# A nanobody against a Bacillota LytTR family transcriptional regulator

Target sequence: MIKVKNKLNETVMISADNILFIEKQKKISLVYTSNRIGKTYKTLYELEAKLGDNFLRVHNSFIVNLDKIRRIREVSRRSYEINFDGYDKAALMSRYKFEEHKHRFPLL

Starting nanobody, numbered sequentially along its chain: QVQLQESGGGLVQAGGSLRLSCTASGRTFSDNGMGWFRQAPGKEREFVATVSWDGDRTDYADSVKGRFTISRDNAKNTVYLQMNSLKPEDTAVYYCAAGMFLRPREEEFYDYWGQGTQVTVSS

Structure prediction before any mutation:
Amino acid sequence: MIKVKNKLNETVMISADNILFIEKQKKISLVYTSNRIGKTYKTLYELEAKLGDNFLRVHNSFIVNLDKIRRIREVSRRSYEINFDGYDKAALMSRYKFEEHKHRFPLL
Amino acid sequence: QVQLQESGGGLVQAGGSLRLSCTASGRTFSDNGMGWFRQAPGKEREFVATVSWDGDRTDYADSVKGRFTISRDNAKNTVYLQMNSLKPEDTAVYYCAAGMFLRPREEEFYDYWGQGTQVTVSS
Repeated sequence: MIKVKNKLNETVMISADNILFIEKQKKISLVYTSNRIGKTYKTLYELEAKLGDNFLRVHNSFIVNLDKIRRIREVSRRSYEINFDGYDKAALMSRYKFEEHKHRFPLL
Repeated sequence: QVQLQESGGGLVQAGGSLRLSCTASGRTFSDNGMGWFRQAPGKEREFVATVSWDGDRTDYADSVKGRFTISRDNAKNTVYLQMNSLKPEDTAVYYCAAGMFLRPREEEFYDYWGQGTQVTVSS
């Protein structure tokens, strides 16, 4: 469970199993699920320490849930787009992180 | 832009063997998983085999398991399908496909496709 603020600035708890990905925007981390977006002041580094092994830091600004990935596409020589089942917003993966972790993506 | 070109198709008797090749040009081949699909006349295109970017992981359709072997040579930007113990029901156009994916049995997850090569197995 991750404590975040919703759109109305109310404190809510999000189950890690429901998290698709996390995006850093300046001092705020946005936690994306299929039906809501939460906000927290915890850094991606702090969130990595709390999240299980199925979460991966794939970019300076993104942590993804490996169990929720639908597709990975190369979008430039240095970056990859990660899409999630039933969700229209993508996360980004740097080429450095792809090379470091590509053994963890099943059947790539 | 990635271009894929199949070769090695043809006519063969039941029980025979063929080896299909697919050569990639363009973007880095070694970043992609590779797959083979096939389509018989009047049927939907179906999954045959897939191999991961590094060659370490493979998967096969049940109908070809034990008879077909997929492999890749990243130095030559080539993927192969060794087809043994061929049956008339293996007759189809065989397509090579490439993509970065987590669902390699599903054709929508392959971004690049070849034009296909005909395999005909006579009884």

None of these nanobodies has been made or assayed, so all structures and binding effects are predictions.

## CDR3 and the neighboring loops

Trial 1 introduces Leu102Arg and Phe109Gln in CDR3. The starting nanobody has no reliable placement on the target, so the old residues have no assignable contacts. Predicted binding is stronger, and the variant becomes the current lead. Arg102 hydrogen-bonds to the backbone of target Asp67 and Ile69, pairs its own backbone with that of Arg70, and rests against Pro106. Gln109 only grazes target Arg70 and Arg71. Arginine's long reach and hydrogen-bond donors plausibly anchor the loop, although this trial cannot separate the two substitutions.

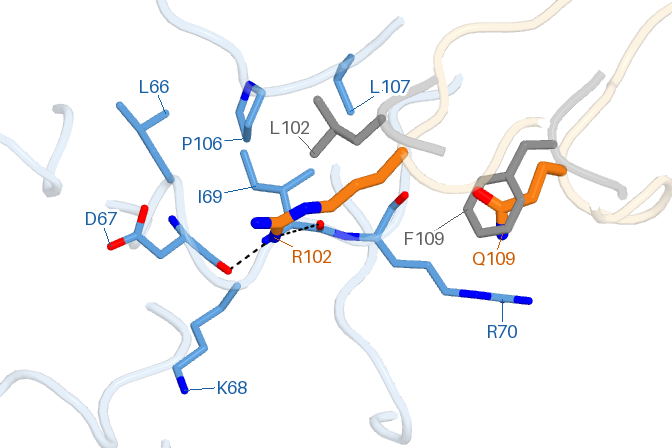
Leu102Arg and Phe109Gln near target Asp67, Ile69, Arg70 and Pro106, with old side chains gray, new ones orange and target residues blue. In every panel, a dashed line is a polar contact in that particular model; the description keeps to bonds found in a majority of the models.

Trial 2 pairs Arg57Trp in CDR2 with Pro104Met in CDR3. Both old residues lie against target Leu108, and Arg57 also hydrogen-bonds to the backbone of target Leu107. The variant is expected to be a much weaker binder and has no dependable pose. Losing either the arginine's hydrogen bond or the proline's rigidity could be responsible.

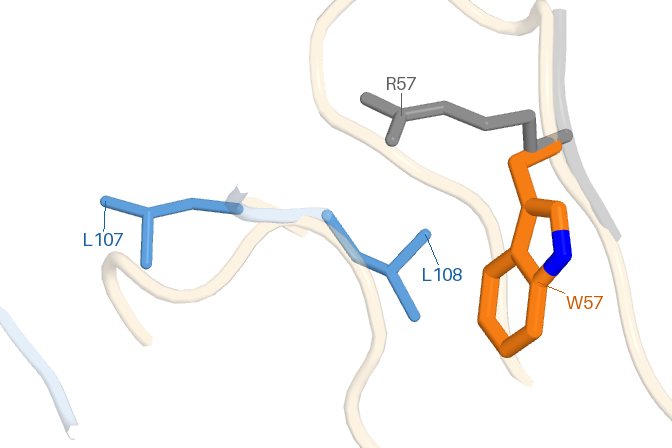
Arg57Trp, overlaid on the earlier pose, near target Leu107 and Leu108.

Trial 3 tests Asp31Asn in CDR1. The aspartate touches target Phe98 and forms a salt bridge with Lys102, but sits near the like-charged Glu99. Predicted binding is essentially unchanged, and the substitution is not kept. Asn31 still touches Phe98 and now hydrogen-bonds to Lys102, so relief from repulsion may offset the lost salt bridge.

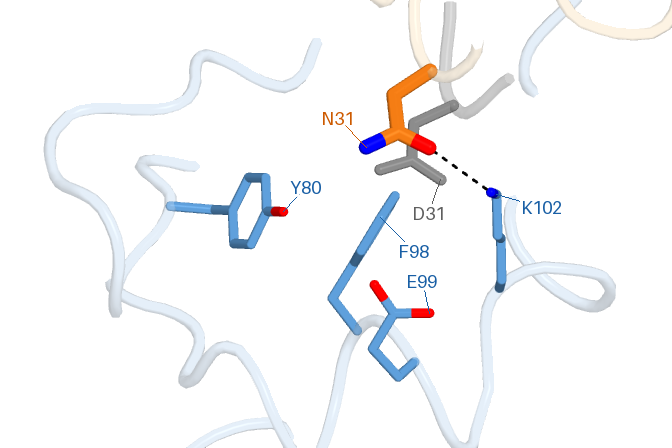
Asp31Asn beside target Phe98, Glu99 and Lys102.

Trial 4 combines Ser52Thr in CDR2 with Asp111Ile in CDR3. Ser52 contacts target Leu108, while Asp111 makes a salt bridge with target Arg71 and leans on Arg73. Predicted binding is far weaker, with no trustworthy placement. Isoleucine probably suits this basic patch poorly, though the branched threonine may contribute.

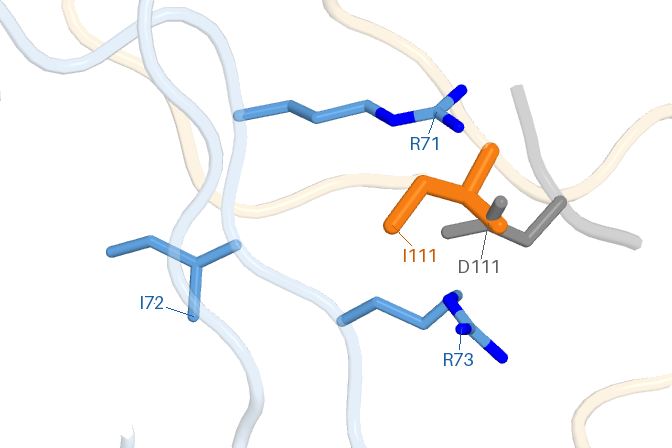
Asp111Ile near target Arg71, Ile72 and Arg73.

## The body of CDR3

Trial 5 makes Phe101Trp, at a residue that meets target Leu108 through both backbone hydrogen bonding and packing. A much weaker binder is expected, and its position on the target is uncertain. The larger indole ring may crowd the site and disrupt the backbone pairing.

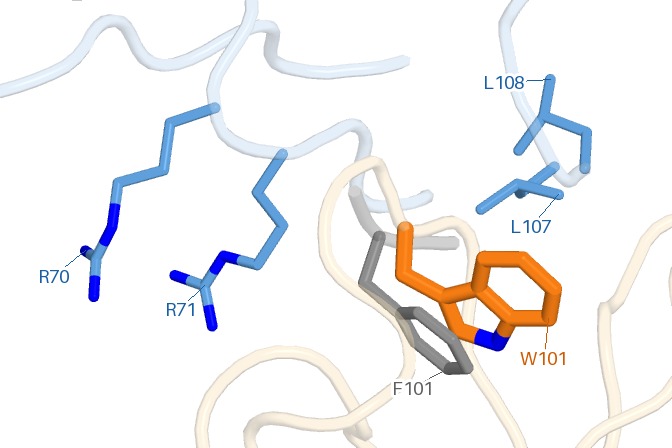
Phe101Trp near target Arg70, Arg71, Leu107 and Leu108.

Trial 6 applies Arg102Gly to the residue that bonds with the target backbone at Asp67, Ile69 and Arg70 and touches Pro106. Predicted binding is far weaker, and the pose is no longer reliable. Glycine has no side chain to donate hydrogen bonds and also loosens the loop, which supports reading Arg102 as an anchor.

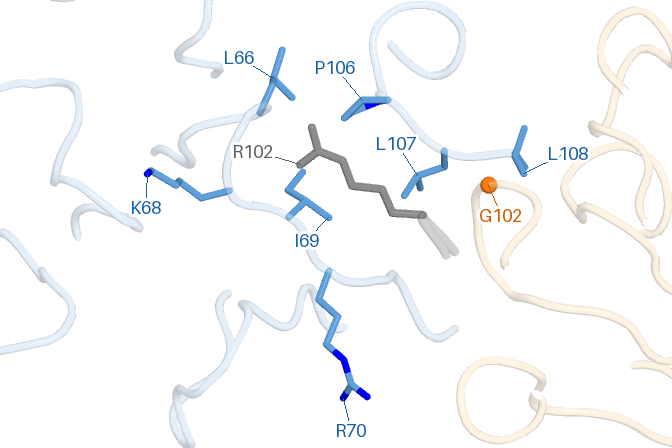
Arg102Gly, overlaid on the earlier pose, near target Ile69, Arg70 and Pro106.

Trial 7 joins Pro104Met and Asp111Tyr, replacing the proline against target Leu108 and the aspartate paired with target Arg71. This design is expected to bind much more weakly and finds no convincing pose. Each position has already changed in a weaker variant, but never alone, so either could be the cause.

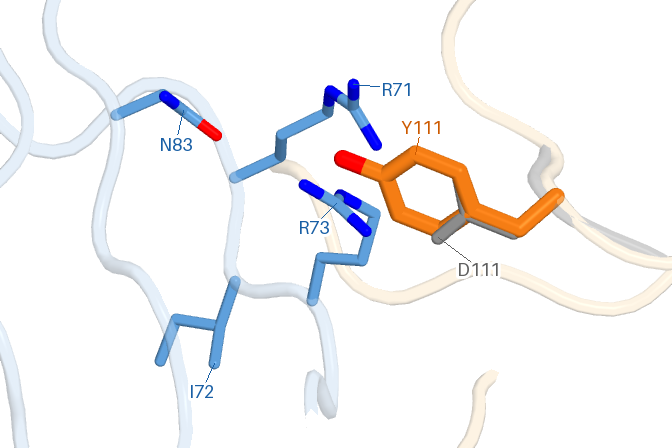
Asp111Tyr, overlaid on the earlier pose, near target Arg71, Arg73 and Asn83.

## CDR1 and CDR2

Trial 8 brings Arg27Tyr in CDR1 together with Ser52Arg. Arg27 sits near the like charges of target Arg77 and Arg95, and Ser52 touches target Leu108. Predicted binding is much weaker, without a well-defined complex. Removing repulsion should in principle help, so a long, charged side chain beside Leu108 is the likelier problem, though neither substitution is isolated.

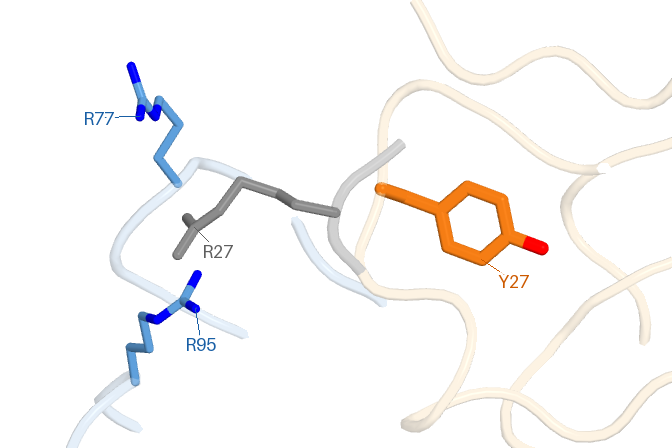
Arg27Tyr, overlaid on the earlier pose, near target Arg77 and Arg95.

In trial 9, Trp53Leu changes a CDR2 residue that lies against target Leu108. The result is expected to be a far weaker binder, with no secure placement. Leucine is also hydrophobic, so the broad, flat ring is probably what matters.

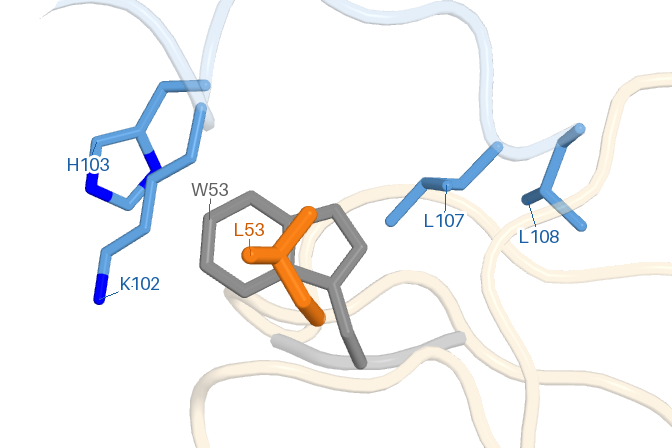
Trp53Leu near target Lys102, His103, Leu107 and Leu108.

Trial 10 makes Ser52Thr and Arg57Ile in CDR2, plus Gly99Ala and Arg103Gly in CDR3. Ser52 and Arg57 touch target Leu108, and Arg57 bonds to the target Leu107 backbone. Gly99 has no persistent contact, while Arg103 forms a salt bridge with target Asp85 despite lying near target Arg70. Predicted binding is far weaker and the pose becomes uncertain. Lost polar contacts are a plausible cause, but no single substitution can be blamed.

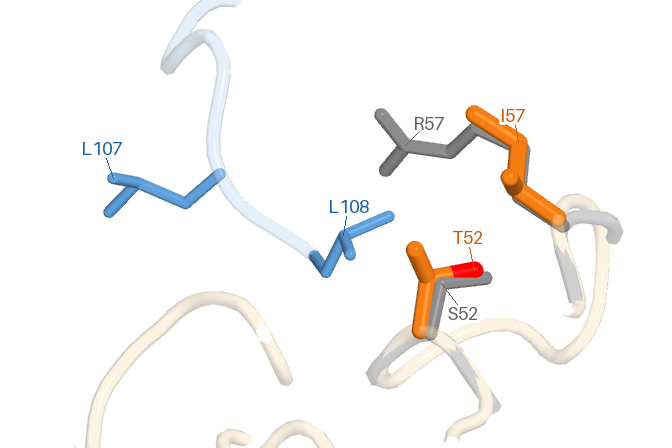
Arg57Ile and Ser52Thr, overlaid on the earlier pose, near target Leu107 and Leu108.

## The two ends of CDR3

Trial 11 tries Gln109His, where the glutamine only brushes target Arg70 and Arg71. Predicted binding is weaker, and no reliable pose emerges. Such light contacts explain little, although a rigid ring may fit less easily than a flexible chain.

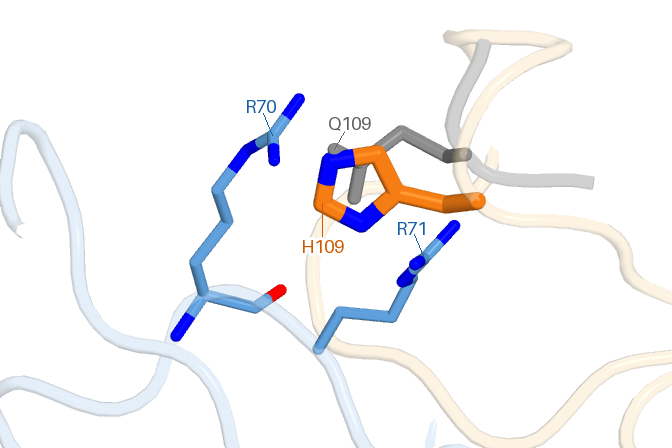
Gln109His beside target Arg70 and Arg71.

Trial 12 tests Gly99Ser alone, at a position with no lasting target contact. The variant is expected to be a much weaker binder, and its placement is unresolved. Contacts do not explain this; the loop may need glycine's small size or backbone freedom.

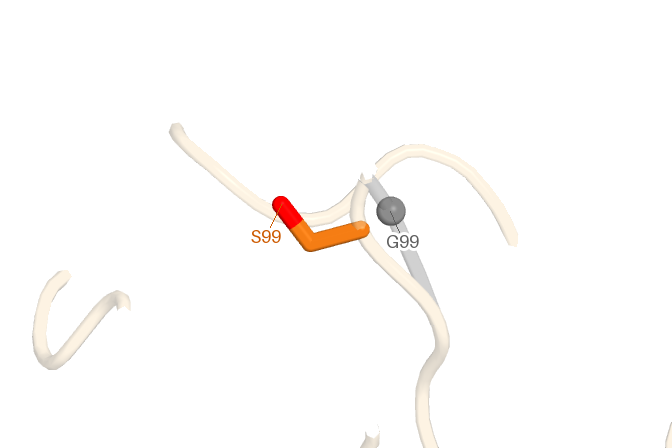
Gly99Ser, overlaid on the earlier pose, with no target residue close enough to draw.

Trial 13 makes Asp111Gly, changing only the residue that pairs with target Arg71 and touches Arg73. Predicted binding is far weaker, again with no dependable pose. Because isoleucine and tyrosine also appear here in much weaker variants, the missing negative charge is a likely common cause.

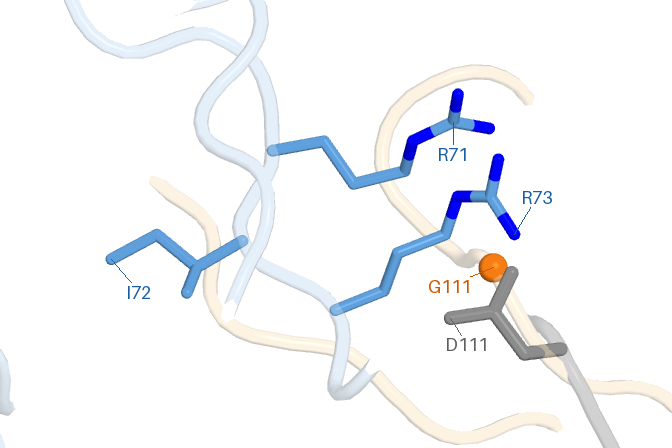
Asp111Gly near target Arg71, Ile72 and Arg73.

## The rim and the Leu108 pocket

Trial 14 combines Arg27Ser, Asp31Asn, Phe101Leu and Gln109Leu. Arg27 faces target Arg77 and Arg95, and Asp31 sits by target Phe98, Glu99 and Lys102. Phe101 bonds to and touches target Leu108, while Gln109 skims target Arg70 and Arg71. The variant is expected to be a stronger binder, and all four substitutions pass into the current lead.

Ser27 hydrogen-bonds to target Glu74, and Asn31 touches Phe98 and bonds to Lys102 as in trial 3. Leu101 keeps the backbone bond to Leu108 without the packing, and Leu109 settles against Arg70. Less repulsion and a better nonpolar fit along that arginine may both help. The credit cannot be divided, although Asp31Asn alone makes little difference.

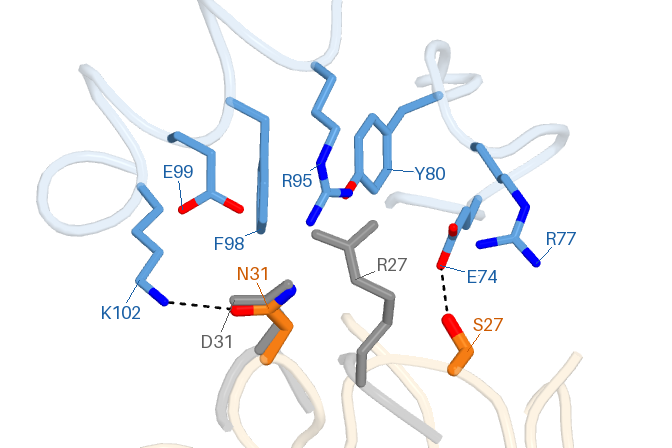
Asp31Asn and Arg27Ser near target Glu74, Arg77, Arg95, Phe98, Glu99 and Lys102.

Trial 15 introduces Asp56Ile at a CDR2 position with no consistent target contact. Predicted binding stays about the same, and the current lead keeps its aspartate. Isoleucine makes no lasting contact either, which probably explains why so different a side chain is tolerated.

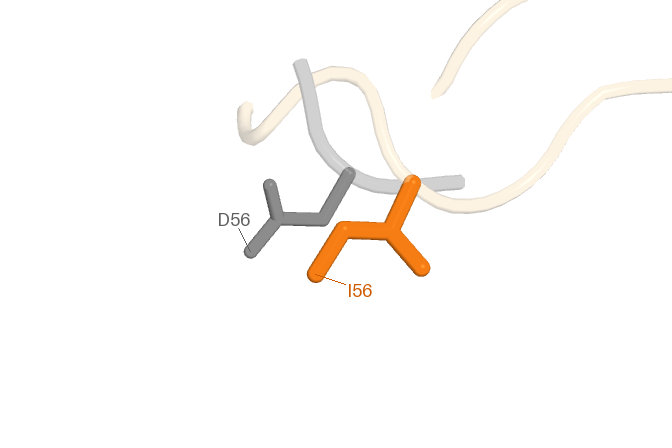
Asp56Ile, with no target residue close enough to draw.

Trial 16 makes Gly33Ala in CDR1, where the glycine only just reaches target Leu108. Predicted binding is stronger, and this design becomes the current lead. Ala33 now sits against Leu108, while the binder's Asn31 loses its hydrogen bond to target Lys102. The added methyl group probably fills a small hydrophobic gap, outweighing that loss.

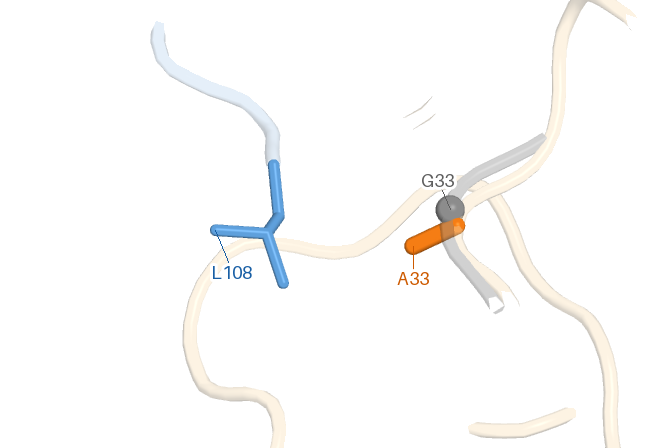
Gly33Ala beside target Leu108.

Trial 17 applies Ser27Glu, Ser52Trp, Leu109Trp and Asp111Ala. By now Ser27 only grazes target Glu74; Ser52 touches target Leu108, Leu109 rests on target Arg70, and Asp111 engages target Arg71 and Arg73. A far weaker binder is expected, with no credible pose, so the current lead stands. Losing Asp111 could suffice, as trial 13 suggests, but the bulky tryptophans or an acid near Glu74 may add to the effect.

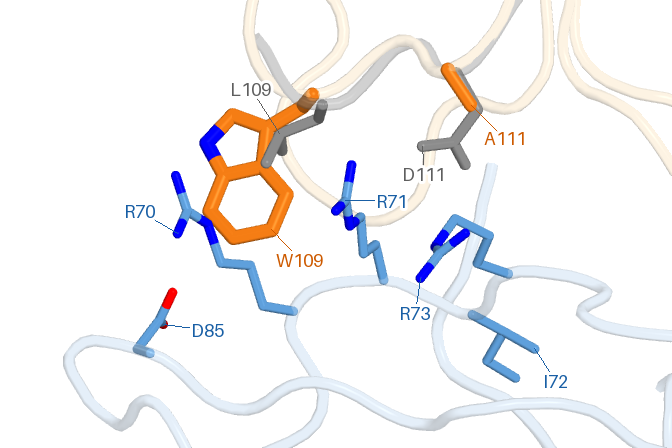
Leu109Trp and Asp111Ala, overlaid on the earlier pose, near target Arg70, Arg71, Arg73 and Asp85.

## The interface as a whole

The best design comes from trial 16 and carries Arg27Ser, Asp31Asn, Gly33Ala, Phe101Leu, Leu102Arg and Leu109 in place of the original phenylalanine. Its interface is confidently modelled, and its predicted binding is far stronger than that of the starting nanobody.

Final sequence: QVQLQESGGGLVQAGGSLRLSCTASGSTFSNNAMGWFRQAPGKEREFVATVSWDGDRTDYADSVKGRFTISRDNAKNTVYLQMNSLKPEDTAVYYCAAGMLRRPREEELYDYWGQGTQVTVSS

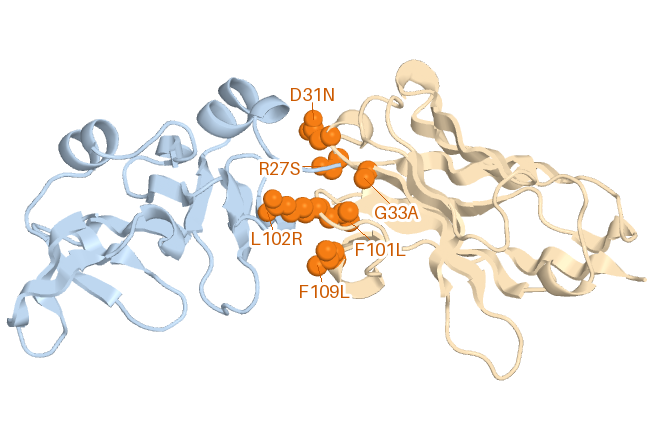
The final complex, with the target pale blue, the binder pale orange and side chains that differ from the start as orange spheres.

The predictions favor a CDR3 that pairs with the target's backbone: binder Met100 with target Ile72, Leu101 with Leu108, and Arg102 with Arg70. Position 102 is best served by arginine, which also reaches the backbone of target Asp67 and Ile69. Binder Met100, never varied, adds packing against target Ile72, Arg73, Tyr80 and Phe98.

Complementary charges flank this pairing. The best-supported is binder Asp111 with target Arg71. Binder Glu106 pairs with target Arg70 and binder Arg103 with target Asp85, though neither is tested alone. Leucine at binder position 109 suits the flank of target Arg70, and neutral polar residues are accepted at 27 and 31.

Target Leu108 appears to want a snug pocket, built from binder Ala33, Thr50, Ser52, Arg57 and Pro104. The large ring of binder Trp53, which now lies against target His103, is also worth keeping.

The predictions argue against tryptophan at binder position 101, a side chain at 99, and replacing Arg102, Asp111 or Trp53. More tentatively, they disfavor rings at 109, anything larger than serine at 52, and changes to Arg57 or Pro104.